# Nanobody designs against 6-carboxy-5,6,7,8-tetrahydropterin synthase

The target is bacterial 6-carboxy-5,6,7,8-tetrahydropterin synthase: MSWILKVREKFQAAHFLKEYKGKCEKIHGHTFYVEVEIEVKELDKTGIGIDFTKIKQKLSKILPDHTLLNEVYNFNPSAENLARHFFFELKKHFPVARVTVWESEDAAATYSENN

The starting nanobody, numbered sequentially rather than by an antibody scheme: QVQLVESGGGLVQPGGSLRLSCAASGFTSEEFERLIMGWFRQAPGQGLEAVAAIGGSGRPLYYADSVKGRFTISRDNSKNTLYLQMNSLRAEDTAVYYCAAVELTDDSRYSSKQYWGQGTLVTVSS

Predicted complex (target, then binder):
Amino acid sequence: MSWILKVREKFQAAHFLKEYKGKCEKIHGHTFYVEVEIEVKELDKTGIGIDFTKIKQKLSKILPDHTLLNEVYNFNPSAENLARHFFFELKKHFPVARVTVWESEDAAATYSENN
Amino acid sequence: QVQLVESGGGLVQPGGSLRLSCAASGFTSEEFERLIMGWFRQAPGQGLEAVAAIGGSGRPLYYADSVKGRFTISRDNSKNTLYLQMNSLRAEDTAVYYCAAVELTDDSRYSSKQYWGQGTLVTVSS
Repeated sequence: MSWILKVREKFQAAHFLKEYKGKCEKIHGHTFYVEVEIEVKELDKTGIGIDFTKIKQKLSKILPDHTLLNEVYNFNPSAENLARHFFFELKKHFPVARVTVWESEDAAATYSENN
Repeated sequence: QVQLVESGGGLVQPGGSLRLSCAASGFTSEEFERLIMGWFRQAPGQGLEAVAAIGGSGRPLYYADSVKGRFTISRDNSKNTLYLQMNSLRAEDTAVYYCAAVELTDDSRYSSKQYWGQGTLVTVSS
């Protein structure tokens, strides 16, 4: 038996995704939504697993707000690669089950290692 | 109504120089300063290639490996204008060059506004 804690934050950034042989799509800007899911197996005496404020603070600290993602990262900044990157950054601090990155209202990528 | 208009293209010999300009109209100075801007190019029959990008403060953010050391992106926020100084031009730099801008906003919509110019032709030929 366990609980899944969910925290979501947003950031705004531009990117252009590289295509075949160094060509690229047109530059786009998005409001990205990033959701982290953290699995906890116990609650404290007050019924709290992990303080949401601490999760939000760390999540907000790692988000590349108001940037060109191609400058910030040395990988092609697709939603899939961003989700993997944020997963490993947050895993250093919390028992992360998965990370989801939404680049639009109807399109997202989720990264998880086990399952 | 927002418009990006490129100028400064033309015919130049290999090893020569050109300076491209992109005039942005329809922005206040404050709005212009929040834009991430860049130059993109497309050679005949080829896909789009990112050339260079610059942040609102005037800090360069990106150069393609093929242009590093030869091209310089800059902006003048008092004139709402983006520039590309192209030195040591080569035949492979021949392309239509496009000015582009992305306006990052706080509204609840997922997509930001983006703007593109009509392009200016640069031909490098001996």

None of these binders has been made or tested, and all structures and binding effects are predictions.

Design 1. The binder's CDR3 takes V to W at position 102 and L to I at position 104. V102 rests against target A14, I27 and H28, and L104 against target Q12, A13 and H66. According to the prediction, this design binds far worse than the starting nanobody, which remains the current lead. No reliable pose emerges; tryptophan may be too large for the valine's place, though the two substitutions cannot be separated.

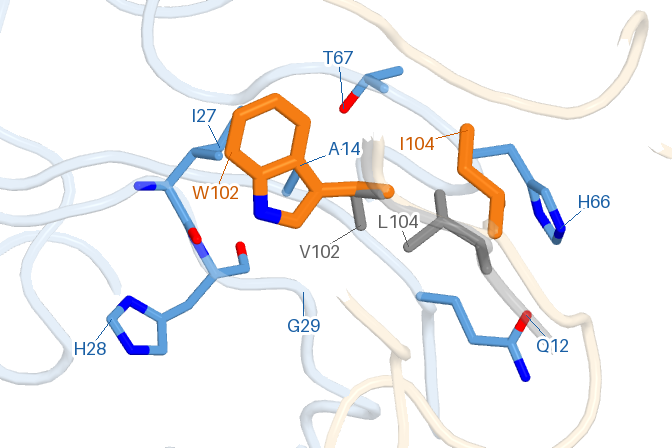
V to W at 102 and L to I at 104, overlaid on the earlier pose near target Q12, I27 and H28, with old side chains gray, new ones orange and target residues blue. Each close-up shows one of several predicted models, with close polar atoms joined by dashes; the text follows the consensus of the predictions, so the two can differ.

Design 2. A to L at position 53 in CDR2 accompanies D to E at position 106 in CDR3. A53 grazes target L68, and D106 hydrogen-bonds to target Q12. Modelled binding shows a large loss relative to the current lead. The binder's placement is uncertain, but leucine could crowd the interface, or the longer glutamate could misalign the hydrogen bond.

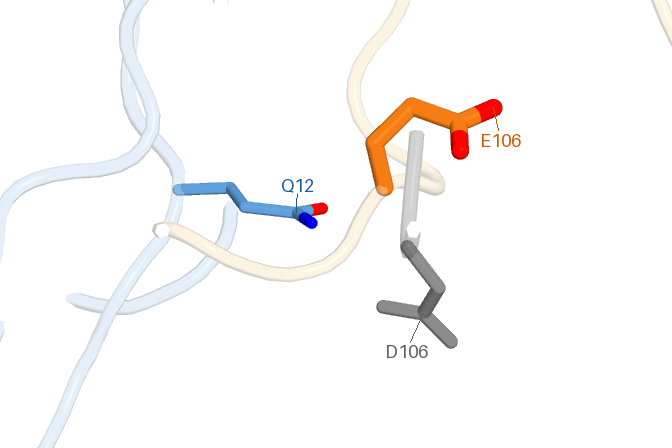
D to E at 106, overlaid on the earlier pose beside target Q12.

Design 3. Q to R at position 114 changes a CDR3 residue lying against target H28. Predicted affinity drops sharply, and no dependable complex is found. A long, positive side chain probably sits poorly beside that histidine.

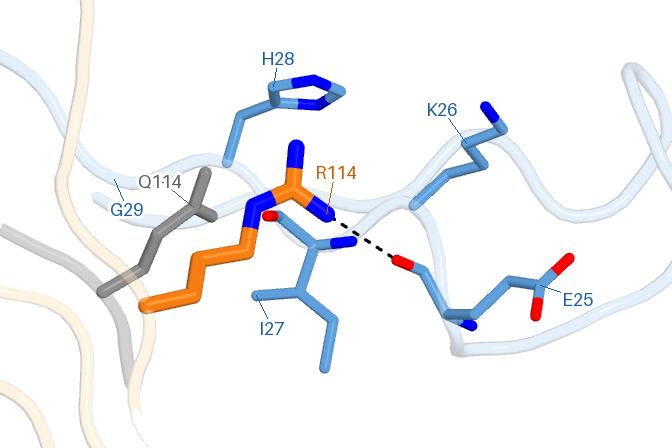
Q to R at 114, near target I27, H28 and G29.

Design 4. Y to F at position 62 in CDR2 comes with Y to K at position 110 in CDR3. Y62 contacts target F16, while Y110 lies against target Y33, S104 and E105. The calculations indicate that the pair strongly disfavors complex formation. Without a trustworthy pose, the cost could lie in either the lost hydroxyl or the exchange of a ring for a charge.

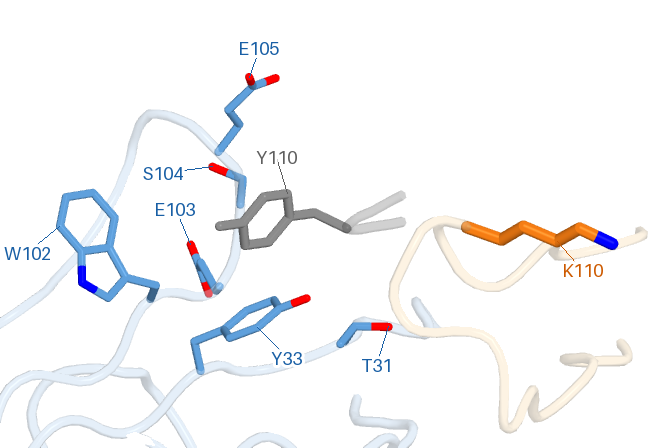
Y to K at 110, overlaid on the earlier pose near target Y33, S104 and E105.

Design 5. CDR3 takes L to F at position 104 and D to N at position 106. The leucine touches target Q12, A13 and H66, and the aspartate hydrogen-bonds to that same Q12. It would seem that the pair leaves predicted affinity lower. The geometry is unresolved, so added bulk and lost charge are both possible causes.

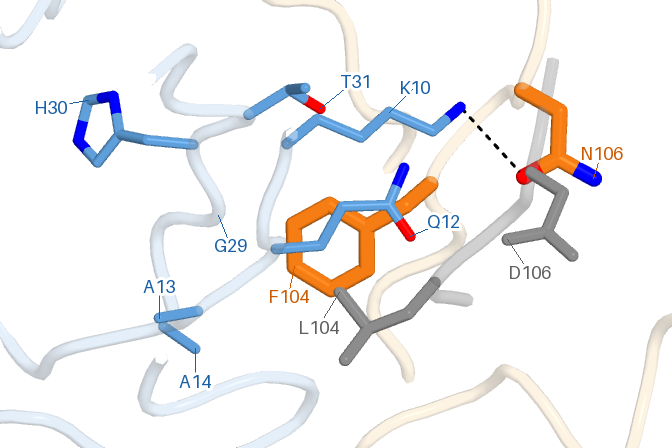
L to F at 104 and D to N at 106, near target K10, Q12 and A13.

Design 6. R to N at position 59 replaces the CDR2 residue that forms a salt bridge with target E71. Following this substitution, the binder is expected to bind less tightly. No clear pose results, but a short, neutral asparagine presumably cannot replace the charge pairing.

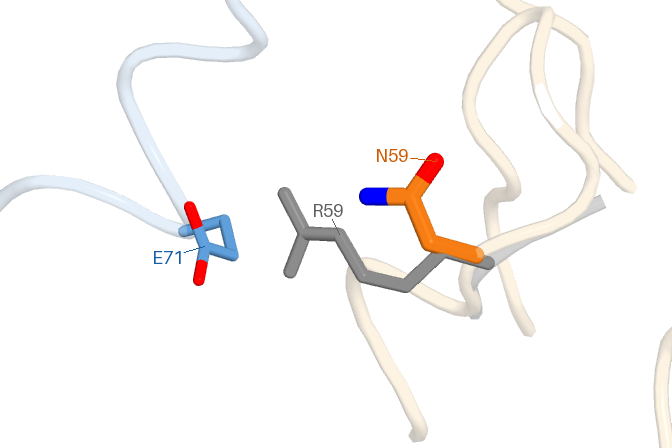
R to N at 59, with target E71.

Design 7. Y to L at position 110 joins S to W at position 112 in CDR3. Y110 contacts target Y33, S104 and E105; S112 sits against target G29, their backbones hydrogen-bonded. The prediction has this design binding far worse than the current lead. It cannot be placed with confidence; tryptophan may hold the backbones apart, although the lost tyrosine could also matter.

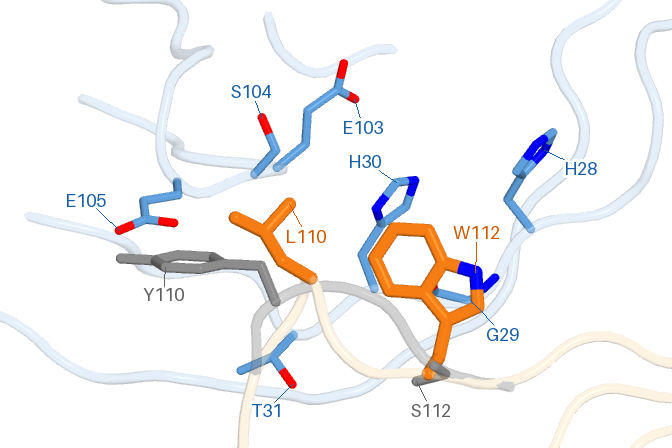
Y to L at 110 and S to W at 112, overlaid on the earlier pose near target G29, S104 and E105.

Design 8. CDR3 takes T to P at position 105 and S to P at position 111. The T105 backbone hydrogen-bonds to target Q12, and S111 only brushes target G29. Modelled binding shows a gain, and this design becomes the current lead. P105 rests on target Q12 and makes a backbone hydrogen bond to target H66, while P111 has no persistent contact. Binder S108 gains a hydrogen bond to target K10, and binder Q114 gains one to the backbone of target G29. Binder Y110 leaves target Y33, S104 and E105. The prolines plausibly stiffen the loop in a suitable shape, though neither can be credited alone.

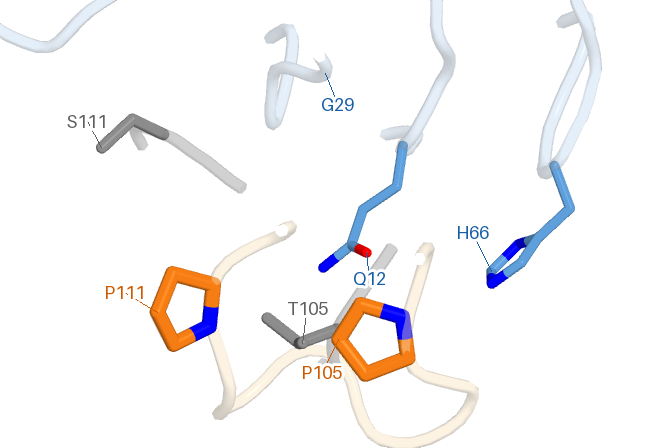
T to P at 105 and S to P at 111, with target Q12, G29 and H66.

Design 9. P to V at position 105 is paired with Y to T at position 110. In the current lead, P105 contacts target Q12 and H66, and the Y110 backbone hydrogen-bonds to target Q12. Computed affinity falls steeply, with no settled pose. Losing the proline's rigidity or adding two beta-branched residues may reshape CDR3.

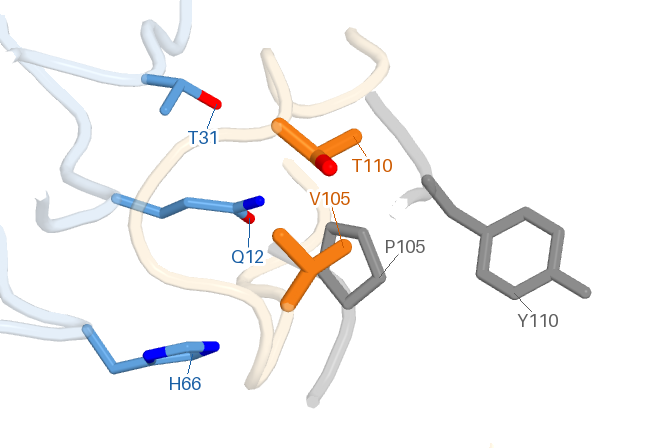
P to V at 105 and Y to T at 110, overlaid on the earlier pose near target Q12 and H66.

Design 10. S to G at position 112 removes a side chain that touches target G29 and hydrogen-bonds to its backbone. The calculations indicate that this strongly disfavors binding. G112 makes a backbone-to-backbone hydrogen bond with target G29, but other contacts shift: binder V102 loses target A14 to binder L104, and binder P105 bonds to target Q12 instead of H66. The serine probably anchors a loop that glycine loosens.

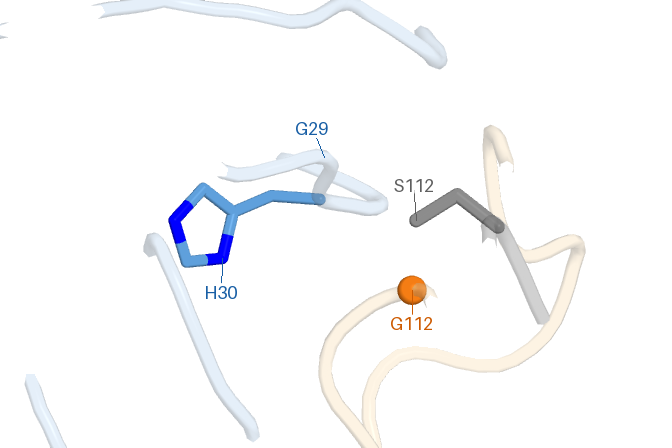
S to G at 112, with target G29 and H30.

Design 11. A to W at position 100 alters a CDR3 residue in marginal contact with target I27. This appears to leave predicted affinity much lower. No convincing complex forms, perhaps because there is too little room for an indole ring.

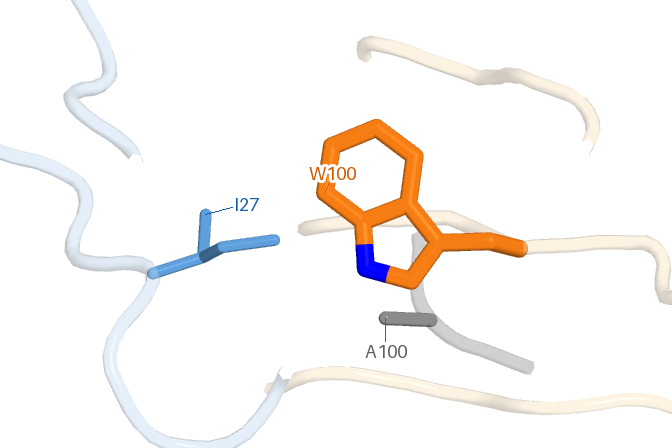
A to W at 100, beside target I27.

Design 12. Q to D at position 114 replaces the glutamine that lies against target H28 and hydrogen-bonds to the backbone of target G29. With this substitution the binder is expected to bind more tightly, and it becomes the current lead, retaining both prolines. D114 keeps those contacts and adds a hydrogen bond to target H28, while binder S108 loses its bond to target K10. A short, negative acceptor likely suits the histidine, consistent with the loss predicted for arginine.

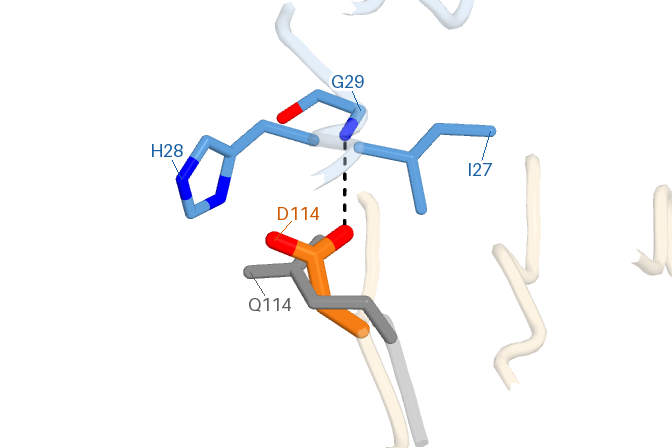
Q to D at 114, with target I27, H28 and G29.

Design 13. CDR2 takes A to W at position 53 and L to H at position 61. A53 skims target L68, and L61 contacts target L68 and E71. According to the prediction, binding is far worse than in the current lead. W53 reaches target F16, I27 and L68, but H61 keeps only target E71. Binder R59 loses its salt bridge, and binder W116 loses target I27. The new packing apparently fails to repay what the pair disrupts.

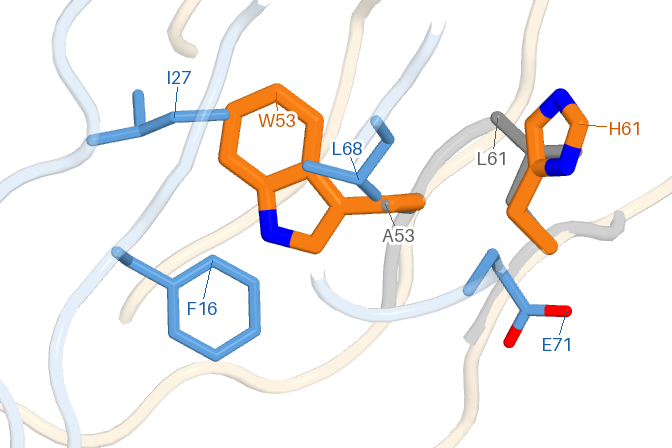
A to W at 53 and L to H at 61, with target F16, I27, L68 and E71.

Design 14. L to F at position 104 comes with S to Y at position 108 in CDR3. L104 touches target Q12, A13 and H66, with a backbone hydrogen bond to the last; S108 grazes target K10 and Q12. Modelled binding shows a large loss. F104 adds target A14 and G29, and Y108 reaches target T31 and Y33. However, the backbone bonds to target H66 disappear, binder V102 loses target H28, and binder W116 loses target I27. The rings may push CDR3 out of position.

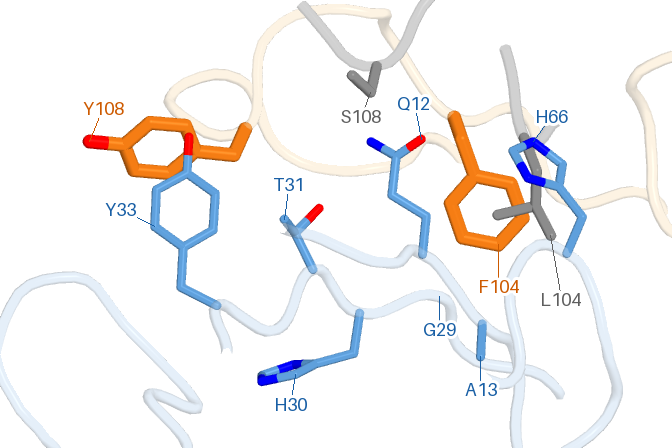
L to F at 104 and S to Y at 108, near target Q12, T31, Y33 and H66.

Design 15. V to A at position 102 trims the side chain that meets target A14, I27 and H28. Predicted affinity goes down sharply, and the pose is undetermined. Alanine probably underfills a largely nonpolar site that tryptophan may overfill.

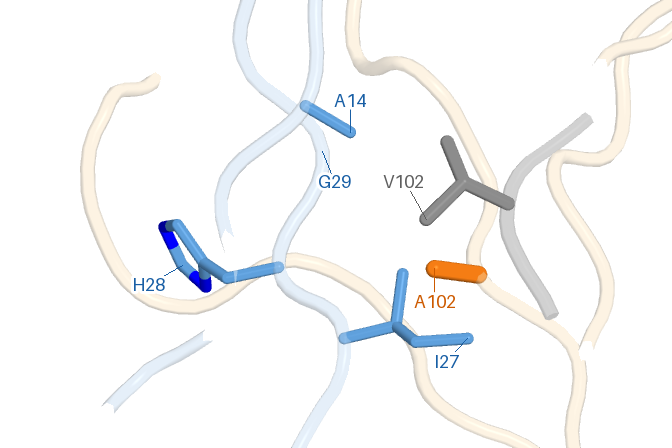
V to A at 102, with target A14, I27 and H28.

Design 16. L to W at position 104 accompanies S to Q at position 112. L104 contacts target Q12, A13 and H66, and S112 hydrogen-bonds to the backbone of target G29 and H30. Following these substitutions, the binder is expected to bind far less tightly. No reliable structure shows why, though either larger residue could crowd the interface.

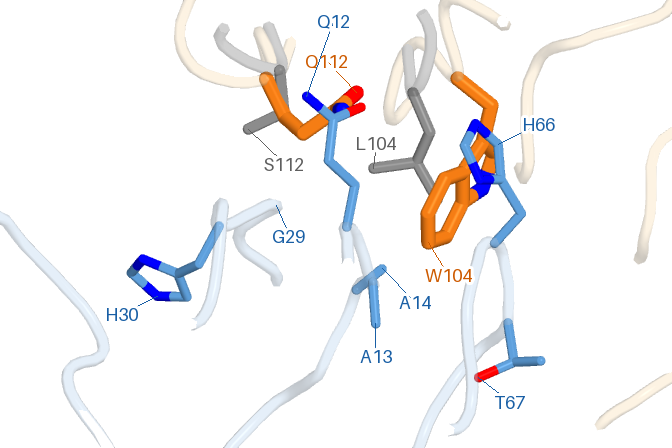
L to W at 104 and S to Q at 112, overlaid on the earlier pose near target Q12, G29 and H66.

The best overall is design 12, predicted to bind far better than the starting nanobody. It carries T to P at position 105, S to P at position 111 and Q to D at position 114.

Its sequence: QVQLVESGGGLVQPGGSLRLSCAASGFTSEEFERLIMGWFRQAPGQGLEAVAAIGGSGRPLYYADSVKGRFTISRDNSKNTLYLQMNSLRAEDTAVYYCAAVELPDDSRYPSKDYWGQGTLVTVSS

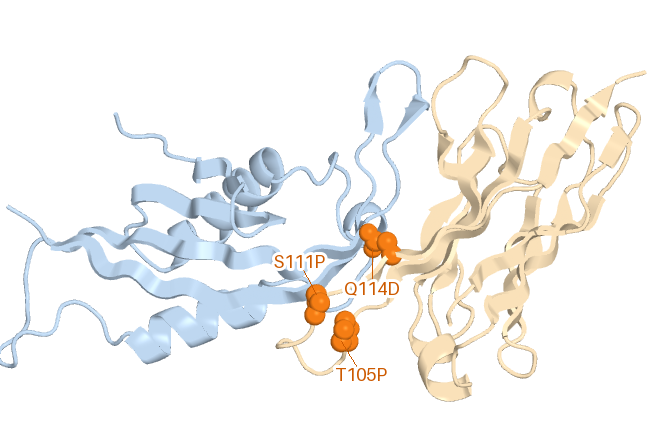
The final complex, with the target pale blue, the binder pale orange and side chains that differ from the start as orange spheres.

The predictions favor a closely fitted CDR3: valine at 102 against target A14, I27 and H28, serine at 112 bonding to the backbone of target G29 and H30, and aspartate at 114 beside target H28. They favor the proline pair at 105 and 111, and arginine at 59 in CDR2 opposite target E71. Leucine at 104 is worth keeping, although its replacements all come with a second substitution. Binder framework residues F40, L48, A50 and W116, never varied, cover target F16, C24, K26 and I27.

The predictions disfavor trimming binder positions 102 or 112 and placing arginine at 114. Every design that introduces a bulky residue at 53, 100, 102, 104, 108 or 112 is also predicted to bind worse, even when the new side chain touches more of the target.